The target is the putative sulfur carrier protein YedF.

Target sequence: MNEKKTIVPDYRLDMVGEPCPYPAVATLEAMPSLKKGEILEVVSDCPQSINNIPLDAKNYGYTVLDIQQDGPTIRYLIQK

Starting nanobody, numbered sequentially along the chain: QVQLVESGGGLVQAGGSLRLSCAASGSISSINLMGWYRQAPGKQRELVAAIDSGGRPYYADSVKGRFTISRDNAKNTVYLQMNSLKPGDTAVYYCNLFDILGFTYVHYWGQGTQVTVSS

The predicted pose of the binder on its target:
């Protein structure tokens, strides 16, 4: 039996086409609006976001639940 | 609903300095970035510098150490101090406001100001 973990985000922040540092800054500005336990999906094609978004989440006490890269597109699931 | 007015462009010799200003008016959320993009003839527009409402700056690698961005929140005005200018900095410079509204965002653009750096 294959167990597939499906995480359904509460909100989505689509930052495809935005240069660094915009995806990371927008993520930090959006996270205070979430209630505890809510999940934000962030989508970025800024290469530096792979370093910046997870580091910011760790520093602010948020949980990175998933990171999936599909070509230039990177999807983050971040829990408050 | 937001207007951006740039000033301070012009012609300068290489090694010189210019200071750009951009005043924003209208309905602006407290969560935003202001900044500068530039576009040279035949090239794509590129981010030069940005600064968030808390004053944290970002610079493109090509301008680090030469350009300084700052903002005056009381006047909703962003400044770009451009030192050690090079001919490669020649471009139309556009003021940009990146306004974040919950989980969406809007870009606002100024009309552009020409910066020309002669050798």
């Amino acid at each position: 039996m294959n167990e597939k973990k499906t995480i359904v985000p509460d909100y989505r922040l689509d930052m495809v086409g935005e240069p660094c540092p915009y995806p990371a800054v927008a993520t930090l500005e959006a996270m205070p609006s979430l209630k505890k336990g809510e999940i934000l999906e962030v989508v970025s094609d800024c290469p530096q976001s792979i370093n910046n978004i997870p580091l910011d989440a760790k520093n602010y006490g948020y949980t990175v639940l998933d990171i999936q890269q599909d070509g230039p597109t990177i999807r983050y699931l971040i829990q408050k | 609903q937001v207007q951006l007015v740039e000033s301070g462009g012009g012609l300068v010799q290489a090694g010189g300095s210019l200071r750009l200003s951009c005043a924003a008016s209208g309905s602006i959320s407290s969560i935003n970035l202001m900044g500068w993009y530039r576009q040279a003839p035949g090239k794509q527009r590129e981010l030069v510098a940005a600064i968030d409402s808390g004053g944290r700056p970002y610079y493109a690698d090509s301008v680090k150490g030469r350009f300084t961005i700052s903002r005056d929140n009381a006047k909703n005005t962003v400044y770009l101090q451009m030192n050690s200018l090079k001919p490669g900095d020649t471009a139309v410079y556009y003021c940009n406001l990146f306004d974040i509204l919950g989980f969406t965002y809007v870009h606002y653009w100024g009309q552009g100001t020409q910066v020309t750096v002669s050798s």

All structures and binding outcomes here were computed, not measured.

## Design 1

Y58D+F103A+Y105E replaced three binder aromatics. Tyr58 in CDR2 lay against target Pro21. In CDR3, Phe103 contacted target Tyr11, Ala30, Leu34 and Leu40, while Tyr105 touched Met15 and hydrogen-bonded to Glu18 and the Asp14 backbone. The combination was a large setback for predicted binding. No reliable pose emerged, probably because nonpolar surface was lost and Glu105 would face an acidic patch.

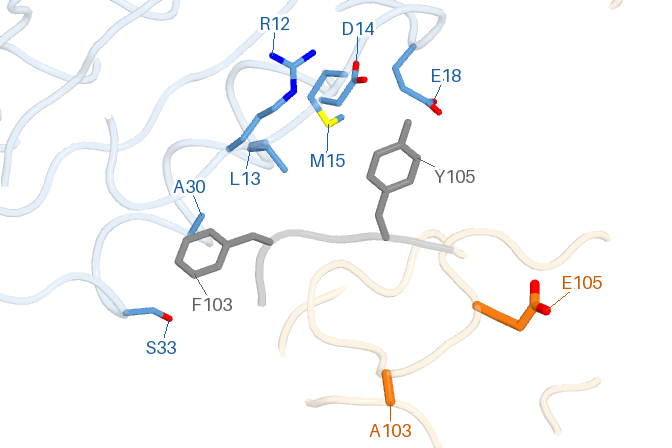
F103A+Y105E overlaid on the earlier pose near target Asp14, Glu18 and Ala30, with old side chains gray, new ones orange and target residues blue. Here and below, any dashes link polar atoms that lie close in one sampled model; only those that persist from model to model count as bonds in the text.

## Design 2

Y58N+F103Y changed the rings facing target Pro21 and the Tyr11/Leu40 patch. This variant was predicted to bind far more weakly than the starting design. Its placement was uncertain; both mutations added polarity at largely nonpolar contacts, which may have been costly.

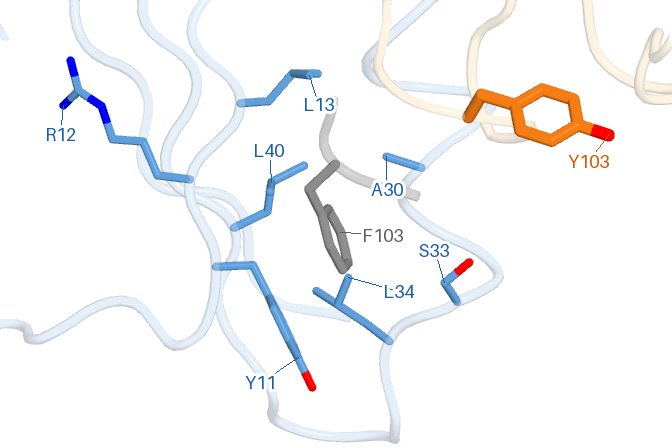
F103Y overlaid on the earlier pose near target Tyr11, Leu34 and Leu40.

## Design 3

I31N+Y58I+F98N+F103V altered those same rings, plus CDR1 Ile31, against target Glu29, and CDR3 Phe98, against Met15 and Tyr22. The set was predicted to be highly detrimental to binding. No dependable complex formed, perhaps because so much aromatic surface went at once.

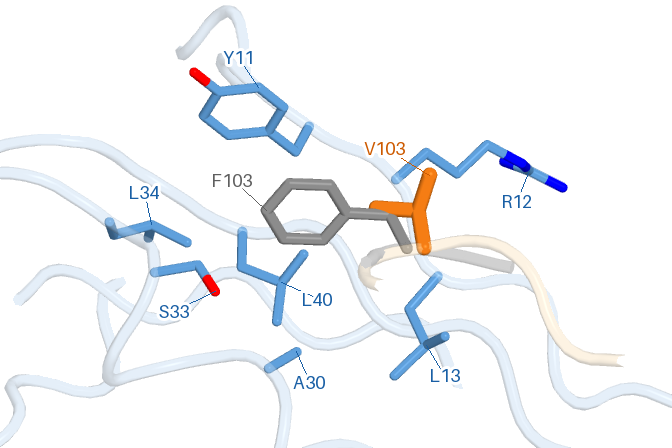
F103V overlaid on the earlier pose near target Tyr11, Leu34 and Leu40.

## Design 4

R56M+I100P replaced CDR2 Arg56, which grazed target Leu28, and CDR3 Ile100, which rested against Ala26 and Glu29. The modelled interaction was reinforced, making this the running best. Met56 made no lasting contact, and Pro100 kept only Glu29. Proline may have stiffened the loop, but the contacts did not explain the gain.

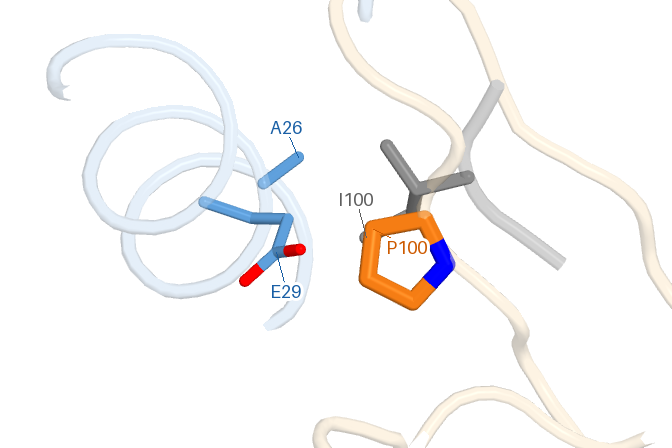
I100P beside target Ala26 and Glu29.

## Design 5

A50G+F98Q+T104S changed Phe98, now against target Met15, Tyr22 and Ala26, along with Ala50 and Thr104, which brushed target Tyr22 and Leu13, respectively. Predicted binding suffered a major setback. The pose was unreliable, plausibly because polar glutamine suited the hydrophobic site poorly.

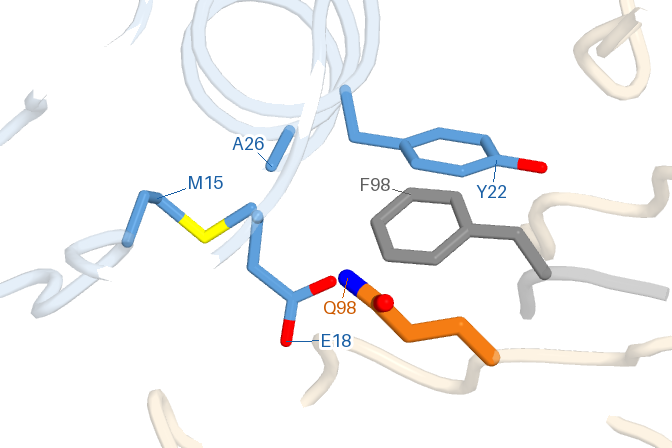
F98Q near target Met15, Tyr22 and Ala26.

## Design 6

I31L+L33F+Y58F+F98L changed Ile31 by target Glu29, CDR1 Leu33 on Tyr22 and Val25, Tyr58 on Pro21, and Phe98 by Met15. The variant was computed to be a much weaker binder than the running best. It had no trustworthy pose although every replacement was hydrophobic, suggesting that shape also mattered.

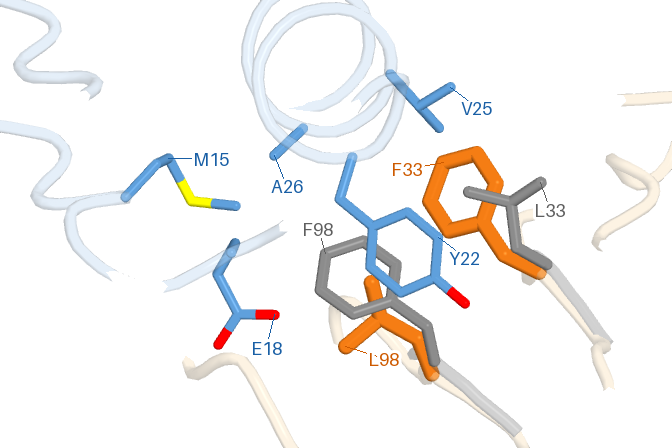
L33F+F98L overlaid on the earlier pose near target Met15, Tyr22 and Val25.

## Design 7

I31A+L33I+F98M+P100L changed Ile31 and Pro100, both against target Glu29, and Leu33 and Phe98, both against Tyr22. The set was predicted to benefit binding and became the running best.

Ile33 touched target Tyr22, Val25 and Ala26, Met98 held Met15 and Tyr22, and Leu100 reached Glu29 and Ala30. Ala31 only skimmed Glu29, which now hydrogen-bonded to binder Ser53 but also lay near the like-charged binder Asp52. A closer fit along the target helix seemed likely, though no single mutation could be credited.

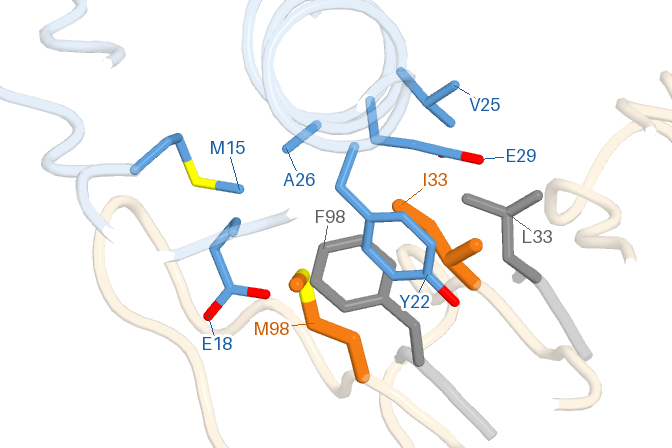
F98M+L33I against target Met15, Tyr22, Val25 and Ala26.

## Design 8

G55L+F103V changed CDR2 Gly55, which had no persistent contact, and Phe103, which spanned target Tyr11, Ala30, Ser33, Leu34 and Leu40. The predicted interaction was essentially undisturbed, and design 7 remained the running best.

Leu55 stayed clear of the target, and Val103 retained only Tyr11. Binder Leu100 gained target Ala26 and binder Tyr105 gained Leu13, while Glu29 lost both its bonds to Ser53 and its proximity to Asp52. These shifts may have cancelled out.

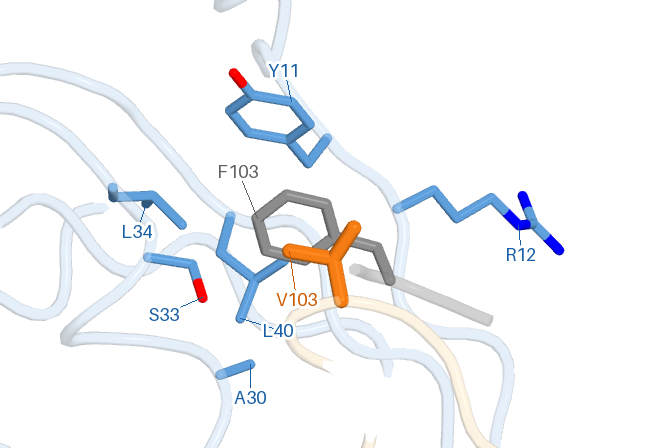
F103V near target Tyr11, Leu34 and Leu40.

## Design 9

G55L+F103V+H107N combined that pair with a mutation of CDR3 His107, which hydrogen-bonded to target Glu18 and leaned on Glu18 and Tyr22. The trio improved predicted binding over design 7 and became the running best.

Asn107 kept just the hydrogen bond, Val103 touched target Tyr11 and Leu40, and Leu55 remained out of contact. Binder Leu100 traded Ala30 for Ala26, Tyr105 gained Leu13, and the Ser53 bonds disappeared. Only H107N separated this from design 8, so it earned the credit in this background; perhaps the smaller hydrogen-bond donor let CDR3 settle better.

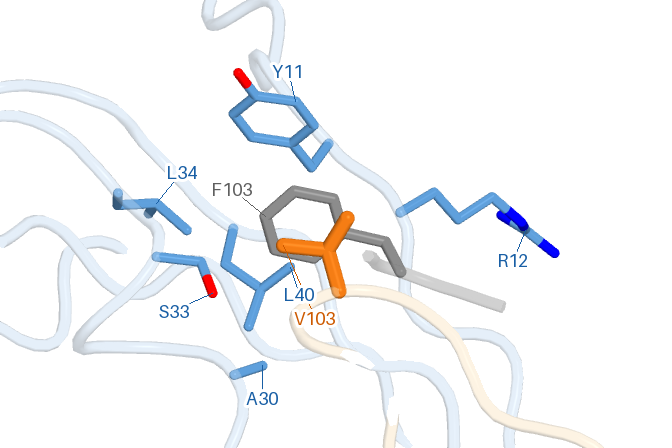
F103V near target Tyr11, Ala30 and Leu40.

## Design 10

N96G+G102N+T104A+Y105E altered CDR3, where Asn96 grazed target Tyr22, Gly102 Ala30 and Ser33, and Thr104 Leu13. Tyr105 covered target Leu13 and Met15 and hydrogen-bonded to Asp14 and Glu18. Predicted binding fell far below the running best. No convincing pose remained; as in design 1, Glu105 would probably be repelled by those acidic residues.

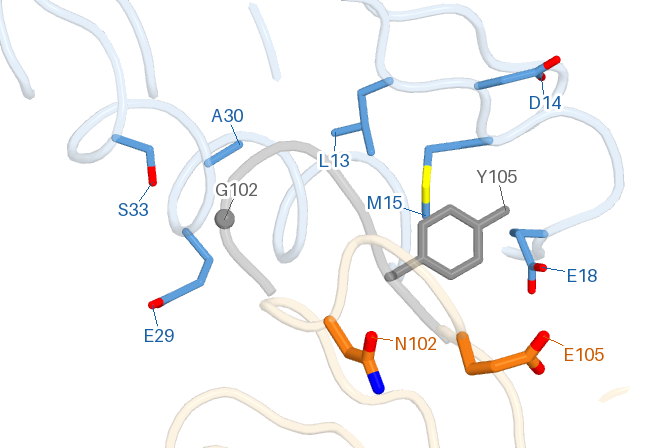
Y105E+G102N overlaid on the earlier pose near target Asp14, Glu18 and Ser33.

## Design 11

G35A+Y58W+G102N enlarged Gly35, at the edge of target Tyr22, Tyr58, now against Cys20 and Pro21, and Gly102, near Ser33. The set was predicted to harm binding severely. Ala35 still only brushed Tyr22, Trp58 kept Pro21 but lost Cys20, and Asn102 met Ser33. Binder Ala50 also lost Tyr22. Added bulk may have disturbed the fit, though these shifts were small for such a drop.

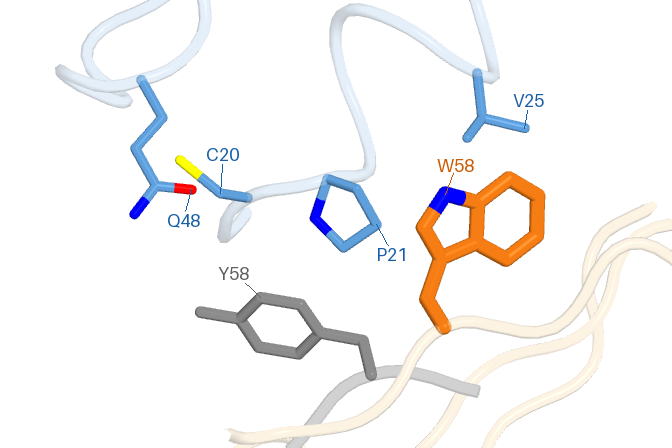
Y58W beside target Cys20 and Pro21.

## Design 12

A31H+I33S+Y58F+N107H changed Ala31 against target Glu29, Ile33 on Tyr22 and Val25, Tyr58 on Cys20 and Pro21, and Asn107, bonded to Glu18. The modelled interaction was badly undermined. His31 and His107 hydrogen-bonded to Glu29 and Glu18, respectively, and Phe58 preserved the tyrosine's contacts. However, Ser33 of the binder lost target Val25, and binder Met98 lost Met15. The nonpolar losses probably outweighed the polar gain.

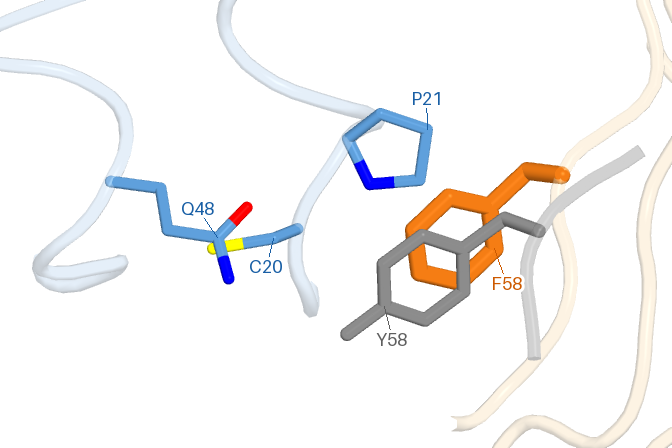
Y58F beside target Cys20 and Pro21.

## Design 13

A31S+Y58H+L100Y replaced Ala31 by target Glu29, Tyr58 on Cys20 and Pro21, and Leu100 on Ala26 and Glu29. This was a large setback for computed binding. The nanobody could not be placed reliably; Tyr100 may have crowded the helix, or His58 covered the proline poorly.

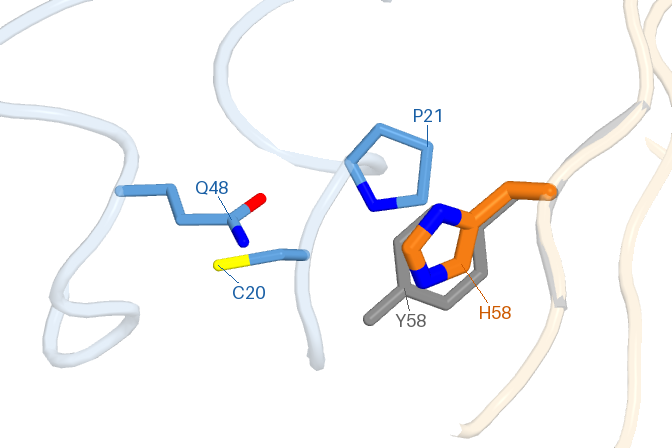
Y58H overlaid on the earlier pose near target Cys20 and Pro21.

## Design 14

I33T+G35D+G102E changed Ile33 on target Tyr22 and Val25, Gly35 near Tyr22, and Gly102 near Ala30 and Ser33. The variant was predicted to be a far weaker binder. No credible pose was found, possibly because Asp35 would bury a charge beside Tyr22 and Glu102 would add one near Glu29.

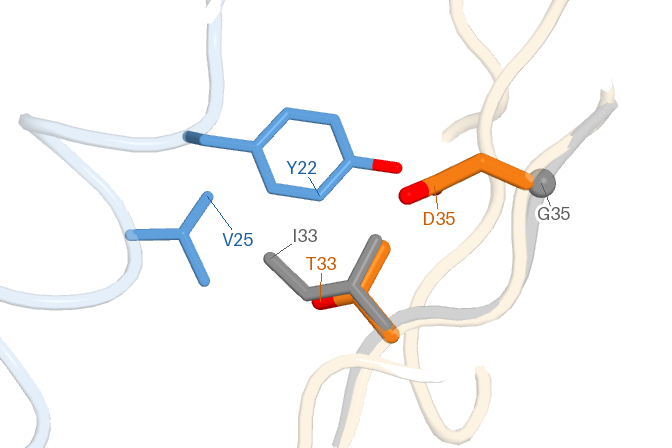
I33T+G35D overlaid on the earlier pose near target Tyr22 and Val25.

## Design 15

Y58T+G102P+V103L+T104H changed Tyr58 on target Cys20 and Pro21, Val103 on Tyr11 and Leu40, and its lightly touching neighbours Gly102 and Thr104. The set was predicted to be very detrimental to binding. The pose was uncertain; proline may have distorted CDR3, and threonine offered Pro21 no ring.

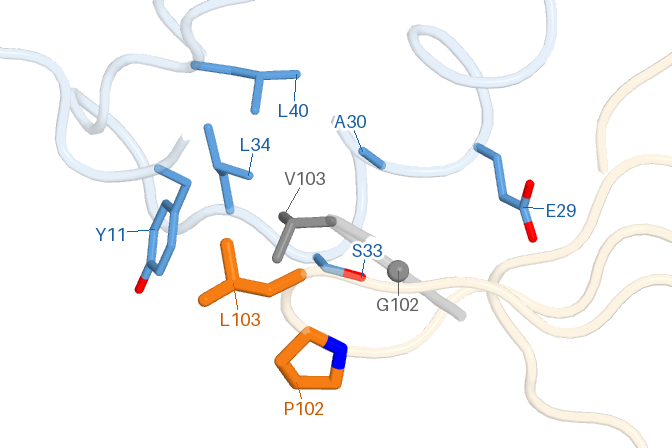
V103L+G102P near target Tyr11, Ala30, Ser33 and Leu40.

## Design 16

M98E+V103F+N107H replaced Met98, against target Met15, Glu18 and Tyr22, and reverted Val103, on Tyr11 and Leu40, and Asn107, bonded to Glu18. The predicted interaction was severely weakened, leaving no reliable pose. Phe103 and His107 had both been tolerated in design 7, so the likeliest cause was Glu98, a charge in a hydrophobic site beside Glu18.

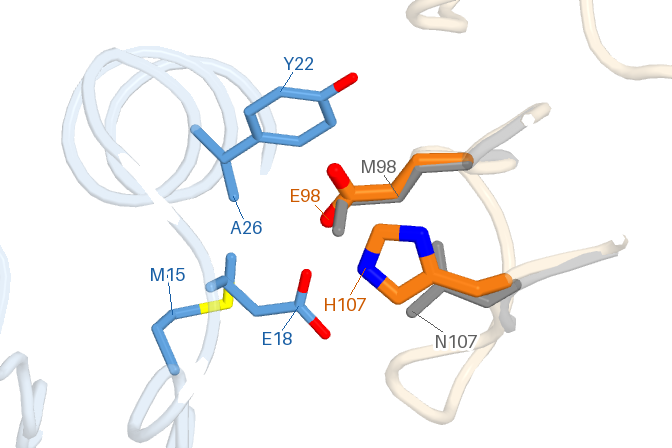
M98E+N107H overlaid on the earlier pose near target Met15, Glu18 and Tyr22.

## What the predictions favored

Design 9 was the overall best, predicted to bind far better than the start, with a confidently modelled interface. It carried I31A+L33I+G55L+R56M+F98M+I100L+F103V+H107N.

Final sequence: QVQLVESGGGLVQAGGSLRLSCAASGSISSANIMGWYRQAPGKQRELVAAIDSGLMPYYADSVKGRFTISRDNAKNTVYLQMNSLKPGDTAVYYCNLMDLLGVTYVNYWGQGTQVTVSS

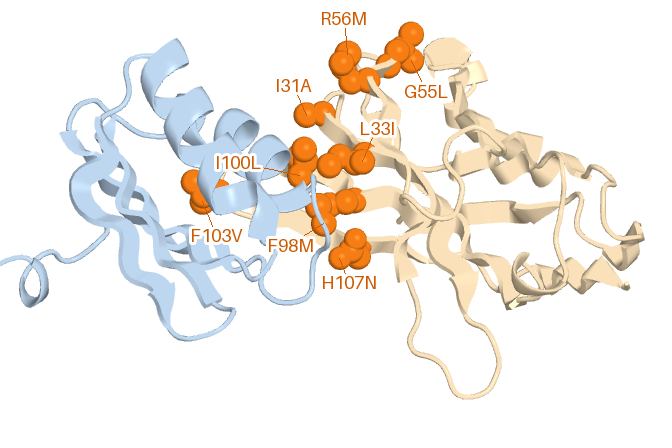
The final complex, with the target pale blue, the binder pale orange and side chains differing from the start as orange spheres.

The predictions favored a well-fitted nonpolar surface around target Tyr22 and its helix: binder Ile33 on Tyr22 and Val25, Met98 on Met15 and Tyr22, Leu100 on Ala26 and Glu29, and small Ala31 and Ala50 alongside. Framework Tyr37 and Leu47 covered target Pro19, and Tyr58 covered Cys20 and Pro21. Every design replacing Tyr58 fared far worse, though always with other mutations present. At binder position 103, valine sufficed for target Tyr11 and Leu40.

The target's acidic edge favored neutral hydrogen-bond donors: binder Tyr105 for the Asp14 backbone and Glu18, and Asn107 for Glu18. Judging from combined mutations, the changes to avoid were acidic residues at binder positions 35, 98 and 105, polar residues at 33 and 98, and replacement of Gly102.